Target: response regulator containing CheY-like receiver, AAA-type ATPase, and DNA-binding domains

Target sequence: MNSFHSIILVDDDPINNLINRRLITRLNISPIVEEFLEAEKAIEKLRRLDKSLNTLIFLDINMPVMNGWDFLNHYILEFSERNDKIVVLSSSIDFQDRQRASEYKCVFGFIEKPLTPEKIKSIL

Starting nanobody, numbered sequentially along the chain: QLQLVESGGGLVQAGGSMRLSCAASGTYDVKIMGWHRQAPGKQRELVAKINDGLIYYDDSVKGRFTISRDNTKNTVYLQMNSLKVEDTAVYYCAAVAFDGGWKAYWGQGTQVTVSS

In silico complex, binder last:
Amino acid sequence: MNSFHSIILVDDDPINNLINRRLITRLNISPIVEEFLEAEKAIEKLRRLDKSLNTLIFLDINMPVMNGWDFLNHYILEFSERNDKIVVLSSSIDFQDRQRASEYKCVFGFIEKPLTPEKIKSIL
Amino acid sequence: QLQLVESGGGLVQAGGSMRLSCAASGTYDVKIMGWHRQAPGKQRELVAKINDGLIYYDDSVKGRFTISRDNTKNTVYLQMNSLKVEDTAVYYCAAVAFDGGWKAYWGQGTQVTVSS
Repeated sequence: MNSFHSIILVDDDPINNLINRRLITRLNISPIVEEFLEAEKAIEKLRRLDKSLNTLIFLDINMPVMNGWDFLNHYILEFSERNDKIVVLSSSIDFQDRQRASEYKCVFGFIEKPLTPEKIKSIL
Repeated sequence: QLQLVESGGGLVQAGGSMRLSCAASGTYDVKIMGWHRQAPGKQRELVAKINDGLIYYDDSVKGRFTISRDNTKNTVYLQMNSLKVEDTAVYYCAAVAFDGGWKAYWGQGTQVTVSS
């Protein structure tokens, strides 16, 4: 069953978040979409969110201070009792990034930017 | 497999201090280390964590507890000051390391008991 309480967008570029929010809203896969410019703020949200309420997280890798890899390491340390699905977004076809993402069991998918309806549907 | 060995628990009077240690054995690349605790009848909760100088404390211990790490020994410490009866719990060391994938590892736990 692939139902989500909310969609979480984590990207330090507010324009990417805006574009992706509009795309995801049109797909109508959750009534709640939240954007975070910093990985730390997304972590704080997950601490407050009831662990029974699962999320779909689109996670950009390249962010300052806490990057996407740091986010994943914090996630597996703190949120082992949650059942969220994390999709890593990359701006490149870097094979090493795809391989590294596959080393995290919490990573549900890997999408090369830009995000499109077809790419989202292919992982759901 | 990575092993985490805690030490330093025990009995202490309220207002006292105690230091916990946790050493990671093996040659693993250890990214985050931290402490969780589980009080009687409660769920396990994060107390503190440290990753390359980024430090987090739960609000209930902020200002009283200090986490630190010796990277040369892959050892994390929790200095607990101004202890309260509500700090009574089993304290678990945790770490994130690579072993065929990125995984969280847990120590066996050490009992901390704060008496009034």

All structures and effects on binding described here were computed predictions, and none was measured.

## Mutant 1: A95T/V96I/W102K

The model suggested that A95T/V96I/W102K, all in CDR3, left affinity far lower than in the starting design, which remained the parent. Binder A95 had grazed target L77, V96 had rested against target N73, I76 and L77, and W102 had packed and hydrogen-bonded with target E103 and Y104. The mutant could not be placed reliably, and the loss could not be assigned to any one substitution.

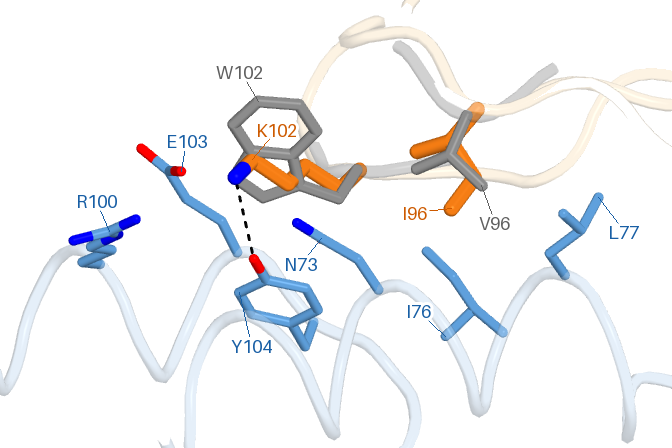
W102K and V96I near target N73, I76, L77, E103 and Y104, with old side chains gray, new ones orange and target residues blue. Only one of the repeated predictions is pictured each time, with dashes for its possible hydrogen bonds; only those that persist from model to model count as bonds in the text.

## Mutant 2: F98Y

With F98Y, predicted binding deteriorated, and the parent was kept. Binder F98, in CDR3, had lain against target E103. Tyrosine adds only a hydroxyl, which may have been costly to bury there, but the mutant's position was too uncertain to confirm this.

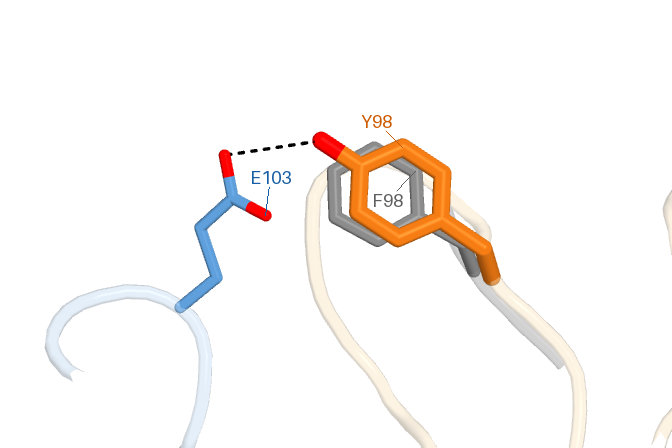
F98Y beside target E103.

## Mutant 3: W102R

When W102R was introduced alone, the modelled complex was far weaker, so the parent stayed. The tryptophan had covered target E103 and Y104, with a backbone-to-backbone hydrogen bond to the first and another hydrogen bond to the second. No dependable pose emerged for arginine. A flexible cation probably could not replace the broad indole ring, even beside a glutamate.

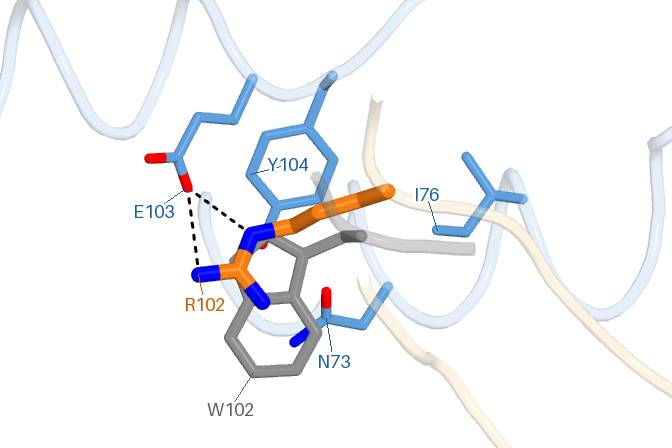
W102R among target N73, I76, E103 and Y104.

## Mutant 4: K49F

With K49F in CDR2, the binder was expected to bind about equally well, and the substitution was not adopted. Phenylalanine kept the lysine's packing against target H74 and L77 but gave up its hydrogen bond to H74 and salt bridge with E78. It also removed a positive charge near target R47, which gained a hydrogen bond from binder Y56. These gains and losses may have cancelled.

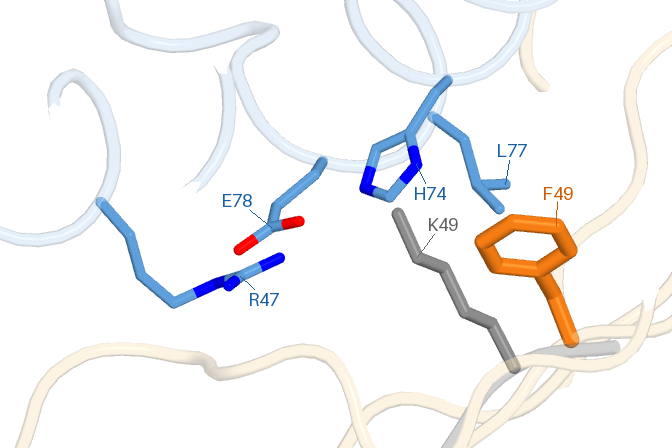
K49F with target R47, H74, L77 and E78.

## Mutant 5: A104L

Introduced into CDR3, A104L gave a greatly improved predicted affinity, and this mutant became the parent. The binder's alanine had only brushed target I76, whereas leucine settled against target L77. The larger aliphatic side chain probably buried more of this hydrophobic patch on the target helix.

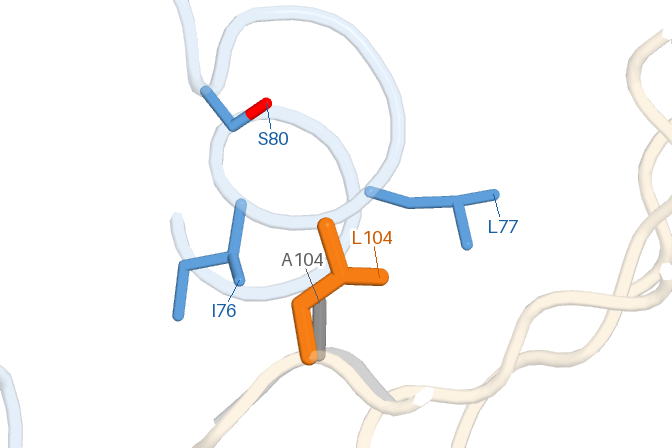
A104L facing target I76, L77 and S80.

## Mutant 6: L104M

The model indicated that L104M left affinity far below that of the new parent, so leucine was retained. Binder L104 had leaned on target L77, while the methionine mutant had no trustworthy placement. Hydrophobicity alone seemed insufficient, perhaps because a flexible, unbranched chain fitted the patch less well.

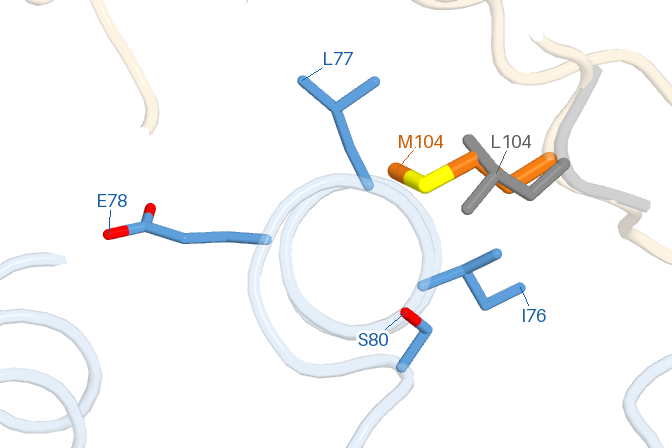
L104M laid onto the parent's pose, near target I76, L77, E78 and S80.

## Mutant 7: I32F

For I32F, in CDR1, computed binding deteriorated sharply, and the parent stood. Binder I32 had nestled among target N73, H74 and L77. The mutant's binding mode was unresolved, but a rigid aromatic ring may have been too bulky so close to the helix.

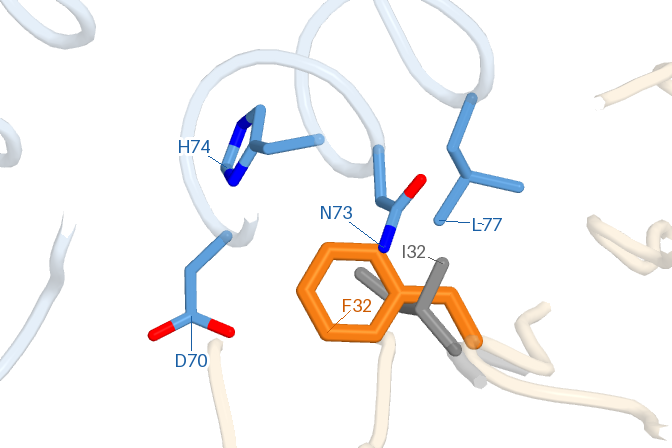
I32F near target D70, N73, H74 and L77.

## Mutant 8: I32Q

When I32Q was introduced, the predicted complex was far weaker, and the mutant was dropped. Glutamine stayed against target N73 and hydrogen-bonded to its backbone, but lost the isoleucine's contacts with target H74 and L77. Binder K49 also lost its salt bridge with target E78. New contacts from binder framework residues H36 and L46 to target L77 apparently did not compensate, suggesting that position 32 needed a nonpolar side chain.

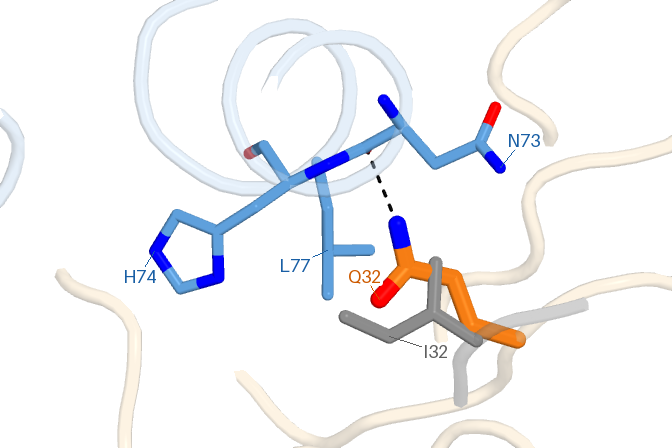
I32Q beside target N73, H74 and L77.

## Mutant 9: L104I

Carrying L104I, the binder was predicted to bind far worse, so leucine stayed. Isoleucine kept the contact with target L77 and added one with I76, which left the loss unexplained by contacts. Branching next to the backbone may have suited this part of CDR3 poorly.

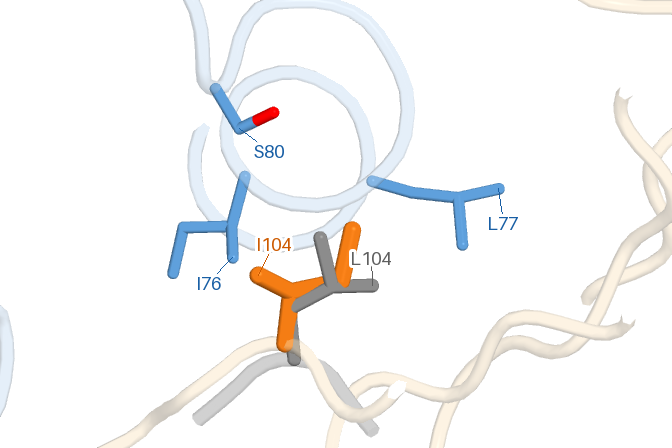
L104I facing target I76, L77 and S80.

## Mutant 10: K31L

Placed in CDR1, K31L compromised the modelled affinity and was not carried forward. Both lysine and leucine lay against target N73, but the neighbouring binder I32 lost its hold on target H74 and L77. That disturbance may have outweighed the contacts that binder H36 and L46 gained with L77.

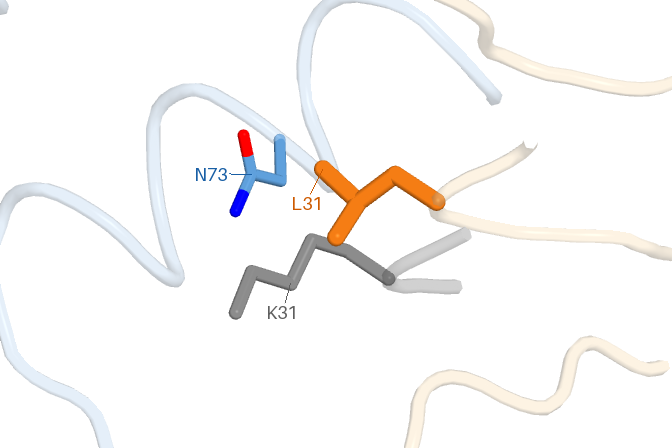
K31L beside target N73.

## Mutant 11: I32V

The model suggested that I32V left affinity higher than before, and it joined A104L in the parent. Valine met the same target residues as isoleucine, N73, H74 and L77, so the contacts did not explain the gain. Taken with the phenylalanine and glutamine results, it pointed to a tight site suited to a compact nonpolar residue.

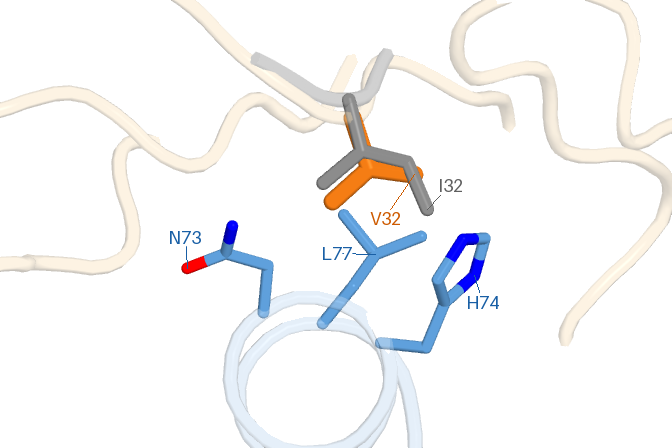
I32V among target N73, H74 and L77.

## Mutant 12: N51K

With N51K in CDR2, predicted binding deteriorated greatly, and the parent was kept. The asparagine had skimmed target D70 and H74. Lysine instead hydrogen-bonded to the backbone of target E78 and formed a salt bridge with E81, in a shifted pose. Binder K31 and V32 both lost target N73, and V32 also lost H74, so the new charge pair probably came at the expense of CDR1 packing.

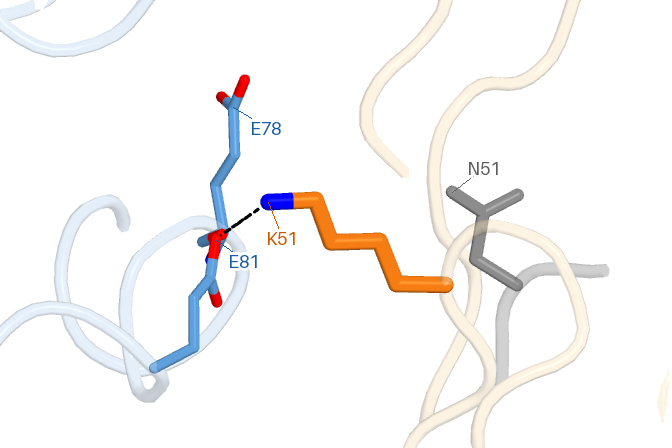
N51K near target E78 and E81, with the parent laid onto the new pose.

## Mutant 13: L104I alongside V32

When L104I was introduced into the parent carrying V32, the computed complex was weaker, and leucine was again retained. As before, isoleucine reached target I76 as well as L77. Its loss in both backgrounds suggested that side-chain shape mattered more here than touching additional residues.

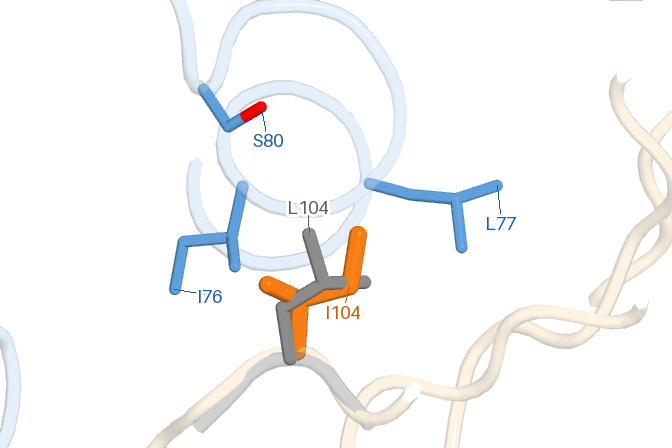
L104I with target I76, L77 and S80.

## Mutant 14: G101H

With G101H in CDR3, the binder was expected to bind about as well as the parent, which stayed unchanged. Glycine had made only glancing contact with target E103, while histidine rested on target K105. The added contact may have been too exposed to contribute much.

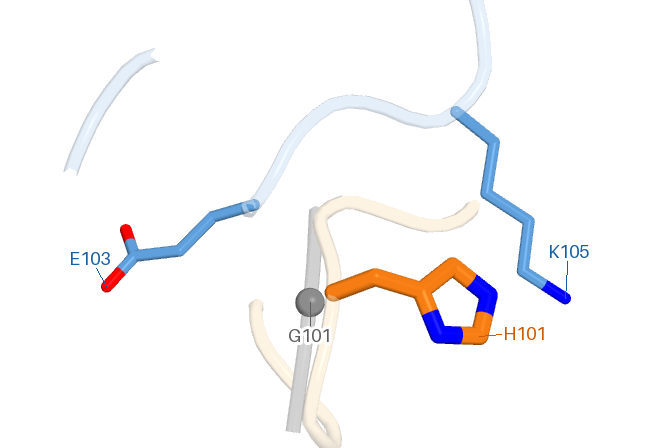
G101H near target E103 and K105.

## Mutant 15: N51Y

Introduced into the binder, N51Y roughly conserved the predicted affinity and was not adopted. Tyrosine, like asparagine, scarcely reached target D70 and H74. The position appeared to have room for a large neutral residue without benefiting from it.

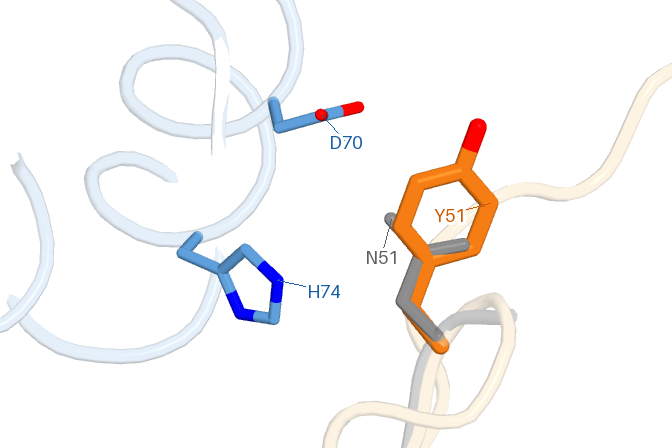
N51Y near target D70 and H74.

## Mutant 16: A94L/V96W/W102F

According to the model, A94L/V96W/W102F in CDR3 left affinity far lower, and the parent stood. Binder A94 had lightly touched target L77, V96 had sat against target N73, I76 and L77, and W102 had engaged target E103 and Y104. No reliable pose was found. Crowding at the helix and loss of the indole were both plausible causes, but could not be separated.

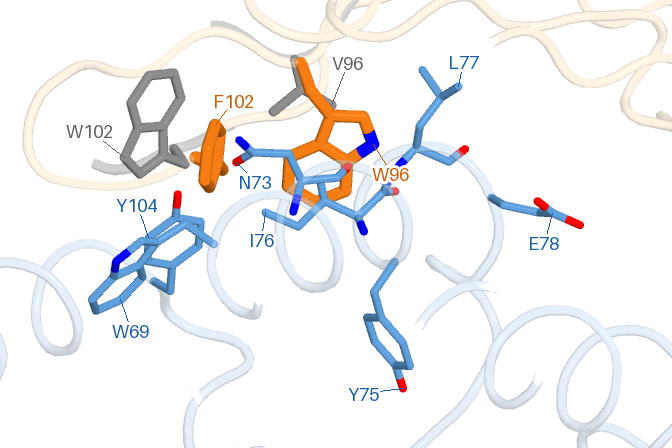
W102F and V96W laid onto the parent's pose, near target residues including N73, I76, L77 and Y104.

## Mutant 17: N51S/G53V/L54G

With N51S/G53V/L54G in CDR2, predicted binding improved, and all three substitutions were kept. Binder S51 hydrogen-bonded to target H74, which asparagine had only grazed. V53 lay against target D70 and H74, where glycine had made no lasting contact, while G54 gave up the leucine's packing with target loop residues V65 and M66. Moving contacts from loop to helix may have helped, although no substitution was tested alone.

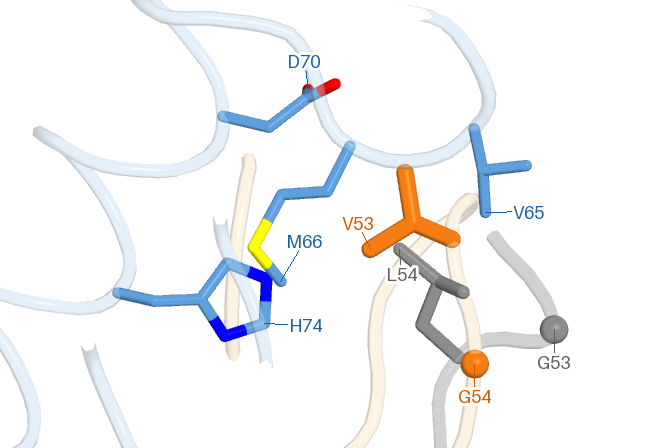
G53V and L54G near target V65, M66, D70 and H74, with the parent laid onto the new pose.

## The design and the target's preferences

The best design carried I32V/N51S/G53V/L54G/A104L. It was predicted to bind far better than the start, with a confidently modelled interface.

Final sequence: QLQLVESGGGLVQAGGSMRLSCAASGTYDVKVMGWHRQAPGKQRELVAKISDVGIYYDDSVKGRFTISRDNTKNTVYLQMNSLKVEDTAVYYCAAVAFDGGWKLYWGQGTQVTVSS

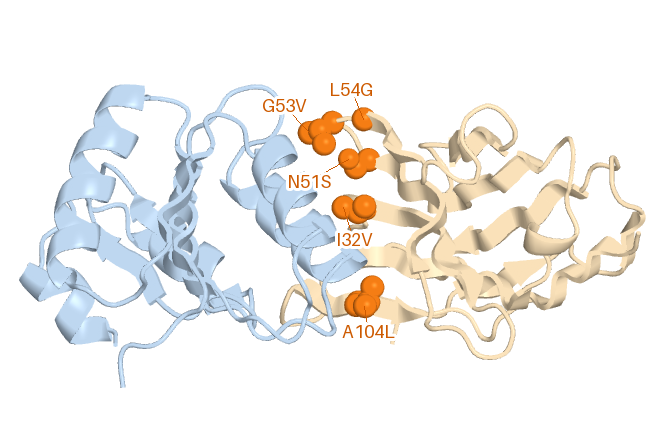
The final complex, with the target pale blue, the binder pale orange and side chains that differ from the start as orange spheres.

The predictions favored closely fitted aliphatic side chains against the target helix bearing N73, H74, I76 and L77. Binder position 104 did best with leucine, ahead of alanine, methionine and isoleucine. Position 32 preferred valine to isoleucine and fared badly with an aromatic ring or an amide, while position 31 preferred lysine to leucine. Binder V96 shared this surface and was replaced only in unfavorable combinations. At target E103 and Y104, the predictions favored keeping binder W102 over arginine and F98 over tyrosine.

CDR2 was more tolerant. The preferred combination offered a small hydrogen-bonding S51 and a nonpolar V53 to the target's D70 and H74 region, followed by G54, and the salt bridge from binder K49 could be traded for phenylalanine at little predicted cost. The predictions argued against lysine at binder position 51 and, more broadly, against gaining polar contacts at the price of nonpolar packing on the target helix.